# Mutating a minibinder against an orphan bacterial protein

The target is an orphan protein from Gammaproteobacteria, or possibly one domain of it: MLSNLAKRVFVLLLCGLAANAVAHRYFFSITDLALNERTQSIEVIHQITAHDIDNAIAQTKQIHFSVAHPDYEDIIRQYIEAHFQLSFKGKAVPLNWIGLEINKGNIFIYQEASFSNTLIGLKITNSLLTDHYEKQVNTVNFHDNTIKGSLTFKRSVTINDIEIHN

The starting design is a 66-residue minibinder: EFSFEAALKRLEALAEKAGDPDFTERVKALKSPDFEQSSLRDFIELLEEIRRALRDNDDDDDDDDD

Predicted starting complex, target first:
Amino acid sequence: MLSNLAKRVFVLLLCGLAANAVAHRYFFSITDLALNERTQSIEVIHQITAHDIDNAIAQTKQIHFSVAHPDYEDIIRQYIEAHFQLSFKGKAVPLNWIGLEINKGNIFIYQEASFSNTLIGLKITNSLLTDHYEKQVNTVNFHDNTIKGSLTFKRSVTINDIEIHN
Amino acid sequence: EFSFEAALKRLEALAEKAGDPDFTERVKALKSPDFEQSSLRDFIELLEEIRRALRDNDDDDDDDDD
């Protein structure tokens, strides 16, 4: 039989555990994908929570992994290239790595692809972190001079096409 | 929401910290309304130059180039 004090302490401990669980309740990335019609290129900027991708890579490869790692950019590049791809009418649209930047707990990744077609019909594969975090949600905001919209990716849906919605 | 404009604001802050007017002028050039593929490459290249300058300002004189 618990005393009233023990019951109160137990409830306070449960509240503390619940508050900690809520502190990092969102796993997401945001990608901006823009067609520059003047240069005939797709320009891609990913924003990913730095500790989410660092932790995922560290656990998957069973290594210590942080920005101090001597191969940090190359390992990030390989990860991004394995989990984000473009294709159009059944052919790969090769993405070229430009670089990355870390700022205030986010990693920003810059890629480009030569592309001389409309974005409509572009197929996007985005599995960034979805095999590591069940609740990961990746949003791709796409635009050119005439269309704009958004695609959502998660563990259950890692491939989407840009299409006109009525 | 983020964009290349937000990236340029971050770069501008780093250029101000470095205190070299050449960096500030080059960031200003990248803020041109013409957004091109070469502009992203110029952005990353300038970012790395500014980061190197900031390391050198903190430096020990043993910064034999990489």
């Amino acid at each position: 039989m618990l005393s009233n004090l023990a019951k109160r302490v137990f409830v306070l401990l449960l509240c503390g555990l619940a508050a900690n669980a809520v502190a990092h309740r969102y796993f997401f990335s945001i990608t901006d994908l823009a067609l520059n019609e003047r240069t005939q290129s797709i320009e891609v900027i990913h924003q990913i929570t730095a500790h989410d991708i660092d932790n995922a890579i560290a656990q998957t490869k069973q290594i210590h992994f942080s920005v101090a790692h001597p191969d940090y950019e190359d390992i990030i590049r390989q990860y991004i290239e394995a989990h984000f791809q473009l294709s159009f009418k059944g052919k790969a649209v090769p993405l070229n790595w430009i670089g990355l930047e870390i700022n205030k707990g986010n990693i920003f990744i810059y890629q480009e692809a030569s592309f001389s077609n409309t974005l409509i019909g572009l197929k996007i594969t985005n599995s960034l972190l979805t095999d590591h975090y069940e609740k990961q949600v990746n949003t791709v905001n796409f635009h050119d001079n005439t269309i704009k919209g958004s695609l959502t990716f998660k563990r259950s849906v890692t491939i989407n096409d840009i299409e006109i919605h009525n | 929401e983020f964009s290349f404009e937000a990236a340029l604001k971050r770069l501008e802050a780093l250029a101000e910290k470095a205190g070299d007017p050449d960096f500030t002028e080059r960031v200003k050039a990248l803020k041109s309304p013409d957004f091109e593929q070469s502009s992203l490459r110029d952005f990353i290249e300038l970012l790395e130059e500014i980061r190197r300058a900031l390391r050198d300002n903190d430096d020990d004189d043993d910064d034999d180039d990489d």

The site lies mostly on the target's strands, where nonpolar I45 and I98 and aromatic F108 and Y110 mix with acidic D32, E43, E101 and E112. The binder approaches it mainly with helices 1 and 3. Each round makes one mutation in the running best, initially the starting design.

All structures and binding effects here are computed, and confirming them would take experiments.

## 1. L40W

Binder L40, in helix 3, rests against target E43 and Y110. What happens with a much larger side chain?

Prediction: L40W is inferior to the starting design by the score. The model cannot place this variant reliably, perhaps because tryptophan's rigid double ring needs more room than the spot offers.

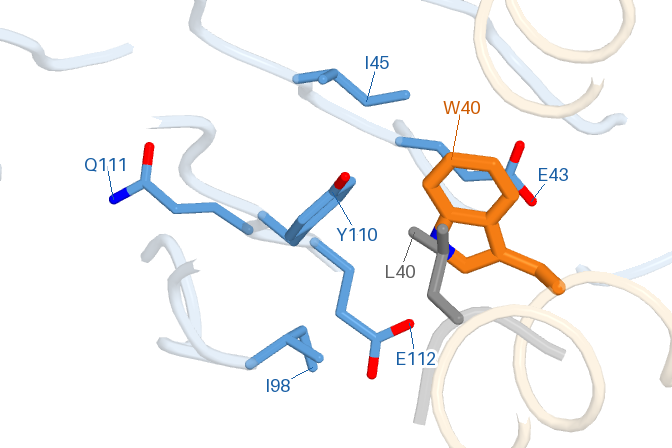
Binder L40W near target E43, I45, I98 and Y110, with the old side chain gray, the new one orange and target residues blue. Dashes in these pictures mark polar contacts in a single prediction; only those that persist from model to model count as bonds in the text.

## 2. S3D

Binder S3, in helix 1, only grazes target D32 and I45. How does aspartate fare here?

Prediction: a loss, with no dependable binding arrangement. A plausible cause is repulsion between the new negative charge and target D32, which neutral serine avoids.

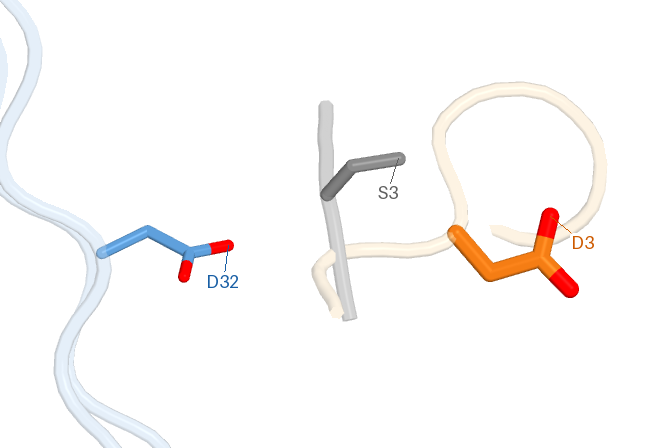
Binder S3D beside target D32.

## 3. Q37K

Binder Q37 sits in a loop, in faint contact with target N36. What does a positive charge do there?

Prediction: the score is essentially unchanged, so Q37 stays. K37 makes a backbone hydrogen bond with target R38, binder L40 makes another with target E43, and binder D42 forms a salt bridge with target R38. Extra polar contacts need not add up to a better design.

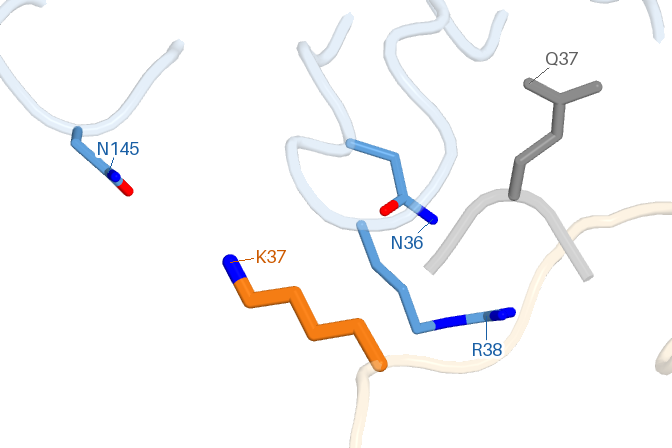
Binder Q37K near target N36, R38 and N145, with the old binder laid onto the new pose.

## 4. R10Y

Binder R10, in helix 1, forms a salt bridge with target E101, lies against N103 and F108, and hydrogen-bonds to Y110. Can tyrosine stand in for it?

Prediction: R10Y is inferior by the score, and its placement is uncertain. Tyrosine can pack and donate a hydrogen bond, but it lacks the charge that probably makes arginine a good partner for E101.

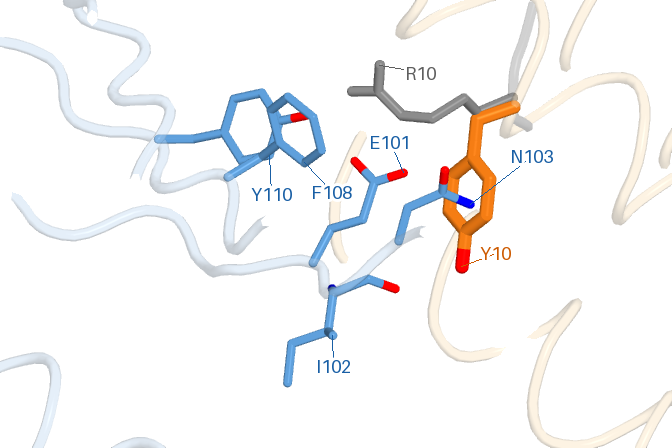
Binder R10Y laid onto the earlier pose, near target E101, N103, F108 and Y110.

## 5. F4W

Binder F4, in helix 1, brushes target I45. What comes of enlarging its ring?

Prediction: a loss against the starting design. No trustworthy pose emerges. Tryptophan may fit poorly here, though such a light original contact says little about the cause.

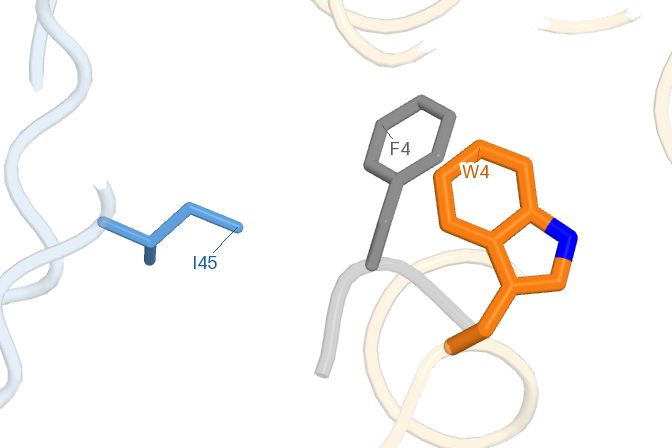
Binder F4W beside target I45.

## 6. L47Y

Binder L47, in helix 3, leans on target E101. How does tyrosine compare?

Prediction: L47Y is far superior by the score and becomes the running best. Y47 keeps the E101 contact and adds a hydrogen bond to the backbone of target I102. Binder F43 now also touches E101, and binder S3 settles against target D32 as binder F2 leaves it. Tyrosine likely suits this spot because its ring can cover the glutamate's carbon chain while its hydroxyl reaches the strand's backbone.

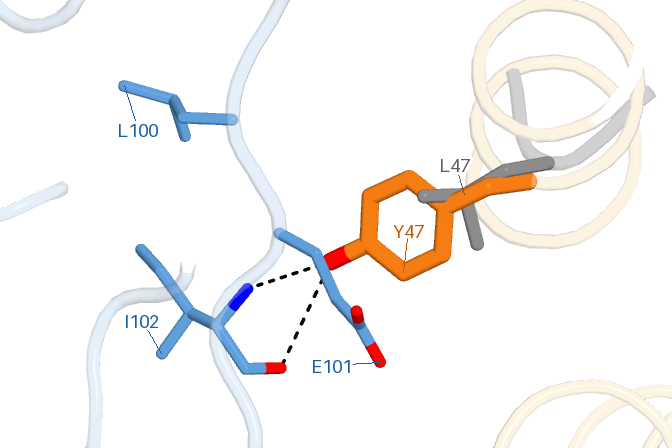
Binder L47Y near target L100, E101 and I102.

## 7. Y47N

Binder Y47 now touches target E101 and bonds to the I102 backbone. Can asparagine do the same job?

Prediction: a large loss relative to the L47Y design, with no reliable pose. Asparagine can form hydrogen bonds, but it is probably too short to reach the same partner and offers little packing surface.

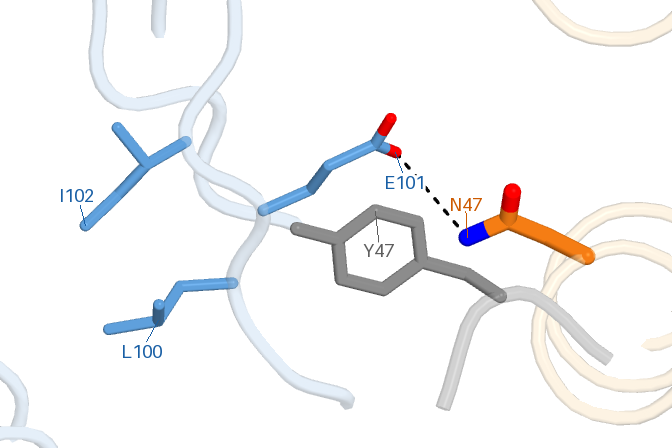
Binder Y47N near target L100, E101 and I102.

## 8. Y47I

What if binder Y47, with its contacts to target E101 and I102, becomes a purely hydrophobic isoleucine?

Prediction: by the score, Y47I is far inferior, and the model settles on no convincing complex. Like the original leucine, isoleucine has neither tyrosine's reach nor its hydroxyl, suggesting that hydrophobicity alone is not enough.

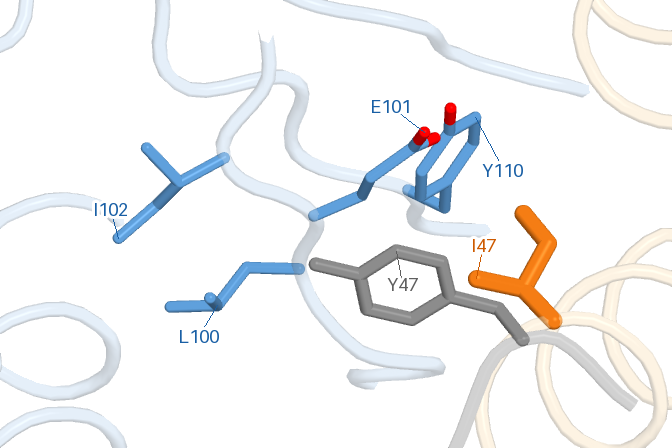
Binder Y47I near target L100, E101, I102 and Y110.

## 9. E36D

Binder E36, in a loop, lies against target R38 and forms a salt bridge with it. Does it matter if the acid is one carbon shorter?

Prediction: the loss is large, and the binding arrangement becomes uncertain. The charge is the same, so glutamate's extra reach may be what counts. Aspartate could also change the loop's preferred shape.

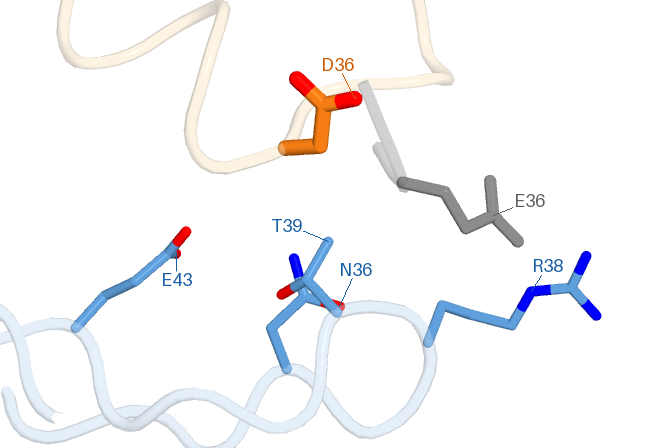
Binder E36D laid onto the earlier pose, near target N36, R38, T39 and E43.

## 10. F43K

Binder F43, in helix 3, sits against target E101 and Y110. How does lysine do beside this acid and aromatic ring?

Prediction: F43K is far inferior by the score and cannot be placed with confidence. Lysine could in principle pair with E101, but its thin, flexible chain probably cannot replace a flat ring against Y110.

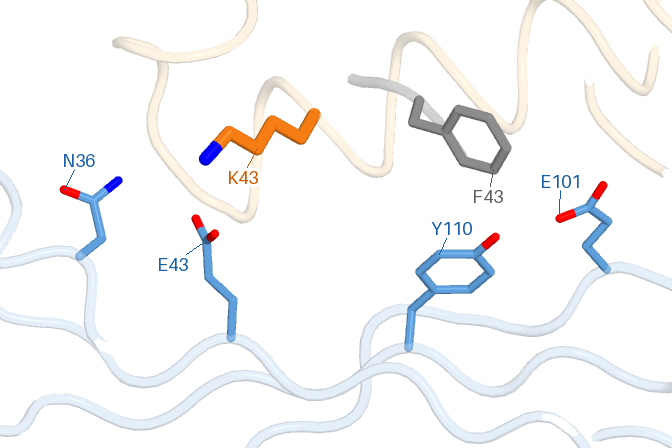
Binder F43K laid onto the earlier pose, near target N36, E43, E101 and Y110.

## 11. F4R

In the running best, binder F4 rests on target I45. What does arginine make of this position?

Prediction: a large loss. R4 forms a salt bridge with target E43, but the I45 contact disappears and the binder shifts. The new charge pair apparently fails to make up for the nonpolar packing and the arrangement it displaces.

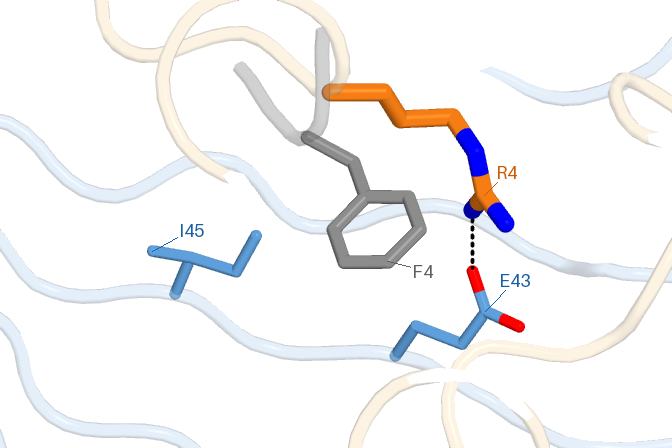
Binder F4R near target E43 and I45.

## 12. L40Y

Binder L40 now nestles against target E43, I98 and Y110. Is tyrosine a match for this setting?

Prediction: L40Y is far inferior by the score, leaving no credible pose. Together with tryptophan in round 1, this suggests that bulky rings fit this spot less well than leucine's compact branch.

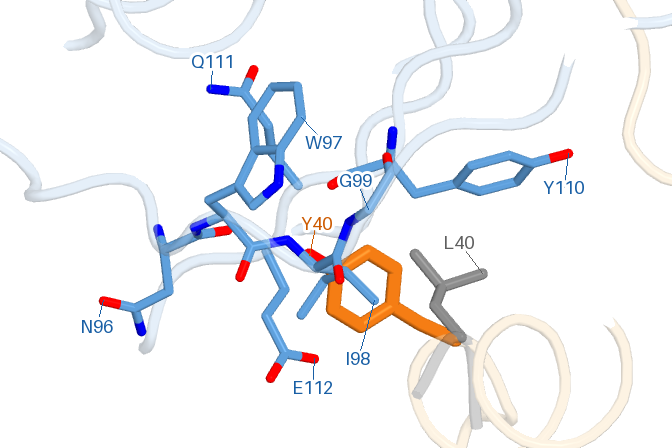
Binder L40Y laid onto the earlier pose, near target I98, G99, Y110 and E112.

## 13. Y47F

Binder Y47 meets target E101 and hydrogen-bonds to the I102 backbone. What happens when only its hydroxyl is removed?

Prediction: a large loss, and the binder's position is no longer well defined. Because the ring remains, this comparison points to the hydroxyl as important in this design, plausibly through the bond to I102.

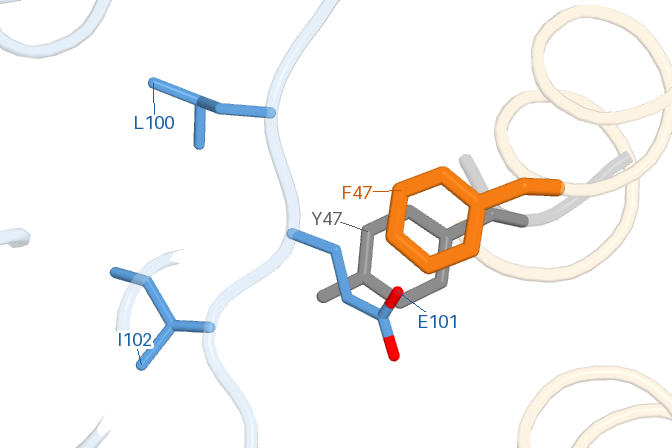
Binder Y47F near target L100, E101 and I102.

## 14. R41E

Binder R41, in helix 3, lies along target I98 and forms a salt bridge with E112. What follows from reversing its charge?

Prediction: the variant is far inferior by the score, with no dependable placement. Glutamate would face another acid at E112, likely turning attraction into repulsion, and has less chain to lay over I98.

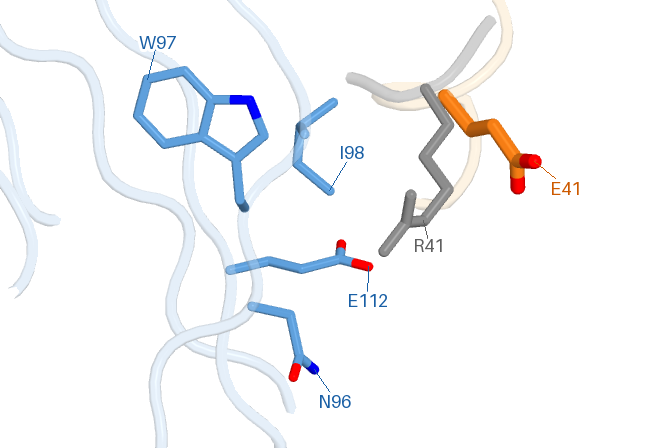
Binder R41E laid onto the earlier pose, near target W97, I98 and E112.

## 15. L40K

One neighbor of binder L40 is acidic target E43, alongside I98 and Y110. How does lysine fare among them?

Prediction: L40K brings a large loss and an unresolved pose. Any attraction to E43 is probably outweighed by the cost of putting a charge between largely nonpolar side chains.

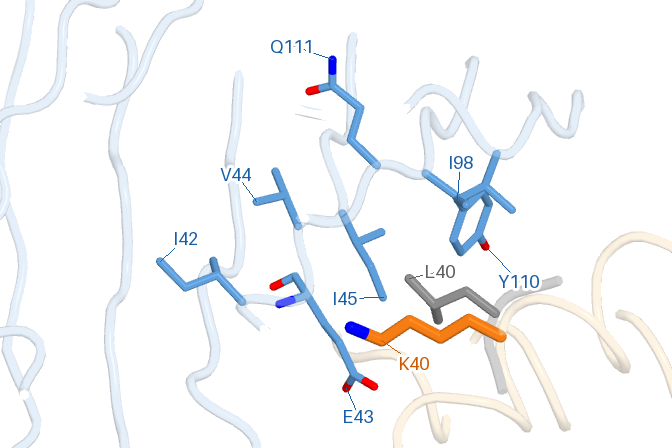
Binder L40K laid onto the earlier pose, near target E43, I45, I98 and Y110.

## 16. I44Y

Binder I44, in helix 3, covers target I98, G99, L100 and Y110. What does tyrosine do here?

Prediction: I44Y is superior by the score and joins L47Y in the running best. Y44 keeps those contacts and adds a hydrogen bond to the backbone of target L100. Since G99 has no side chain, it plausibly leaves room for the ring to approach the strand.

Elsewhere, binder S3 gains contact with target I45, and binder S38 and L40 make backbone hydrogen bonds with target N36 and E43, respectively. Binder F43 loses its contact with target E101, and binder Y47 loses its bond to target I102. The gain may therefore reflect a broader readjustment, in which the I102 bond is not indispensable.

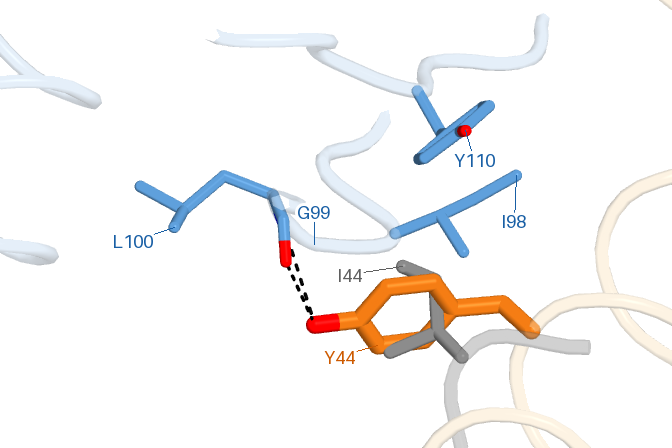
Binder I44Y near target I98, G99, L100 and Y110.

## 17. L40E

Binder L40 now touches target E43, I45, I98 and Y110, and makes a backbone hydrogen bond with E43. How does glutamate compare?

Prediction: a large loss against the double mutant, with no reliable complex. Glutamate would bring a charge into a largely nonpolar spot, beside the like charge of E43. With lysine also losing, this position appears to disfavor either sign.

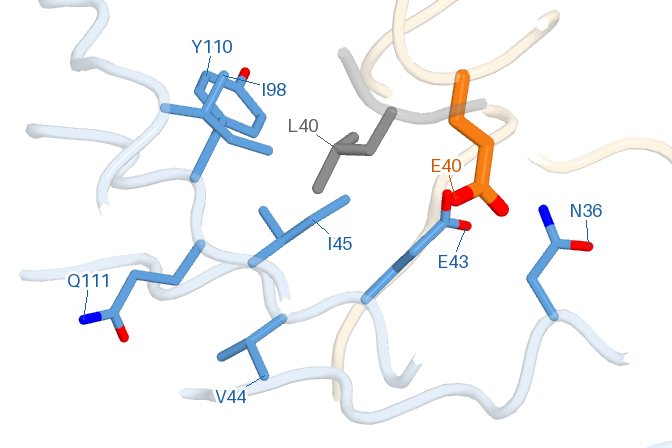
Binder L40E laid onto the earlier pose, near target E43, I45, I98 and Y110.

## 18. D62Q

Binder D62, in the acidic far end of helix 3, has no lasting contact with the target. Does neutralizing it matter?

Prediction: there is no appreciable change by the score, and D62 stays. Q62 makes no stable contact either, as expected for a position away from the interface.

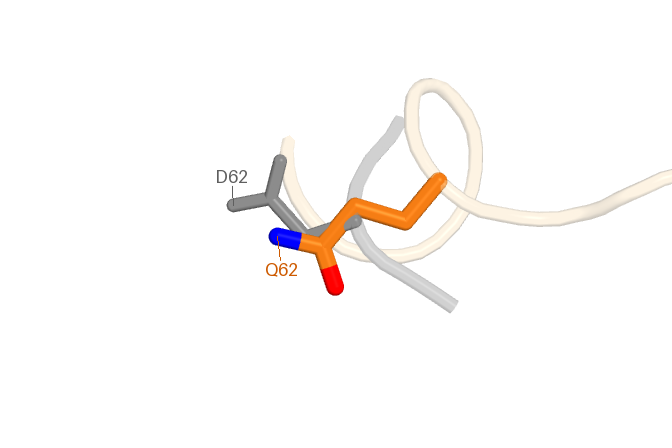
Binder D62Q, with the old binder laid onto the new pose and no target residue close enough to draw.

## What this target wants from a binder

The best design overall is I44Y/L47Y, a large predicted gain over the start, with a confidently modelled interface: EFSFEAALKRLEALAEKAGDPDFTERVKALKSPDFEQSSLRDFYELYEEIRRALRDNDDDDDDDDD

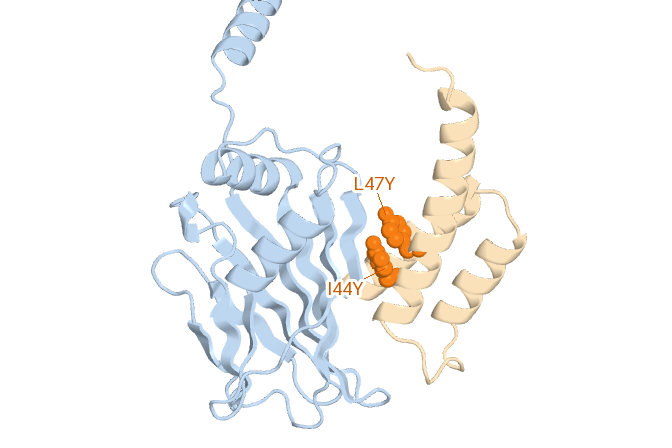
The final complex, with the target pale blue, the binder pale orange and the side chains of I44Y/L47Y as orange spheres.

The predictions favor an interface centered on the binder's helix 3. Position 40 suits a compact, nonpolar leucine against target E43, I45, I98 and Y110, and position 43 suits phenylalanine against target Y110. Tyrosine is preferred at 44, where it packs over the strand and bonds to the target's L100 backbone, and at 47, beside target E101. The hydroxyl at 47 appears important before I44Y, but is not retested afterward.

Around this center, the predictions favor matched charges: binder R10 with target E101, and binder R41 with target E112. They also prefer glutamate to aspartate at binder 36, which pairs with target R38 in the L47Y design. In helix 1, binder S3 and F4 supply packing against target I45.

The changes to avoid, by these predictions, are large rings or charges at binder 40, acids at 3 or 41, tyrosine at 10, lysine at 43, tryptophan or arginine at 4, and asparagine, isoleucine or phenylalanine at 47. Binder positions 37 and 62 each tolerate the one substitution tried. A new salt bridge alone is no promise of a predicted gain: the favored mutations keep the existing packing at their position and add a hydrogen bond to the target's backbone.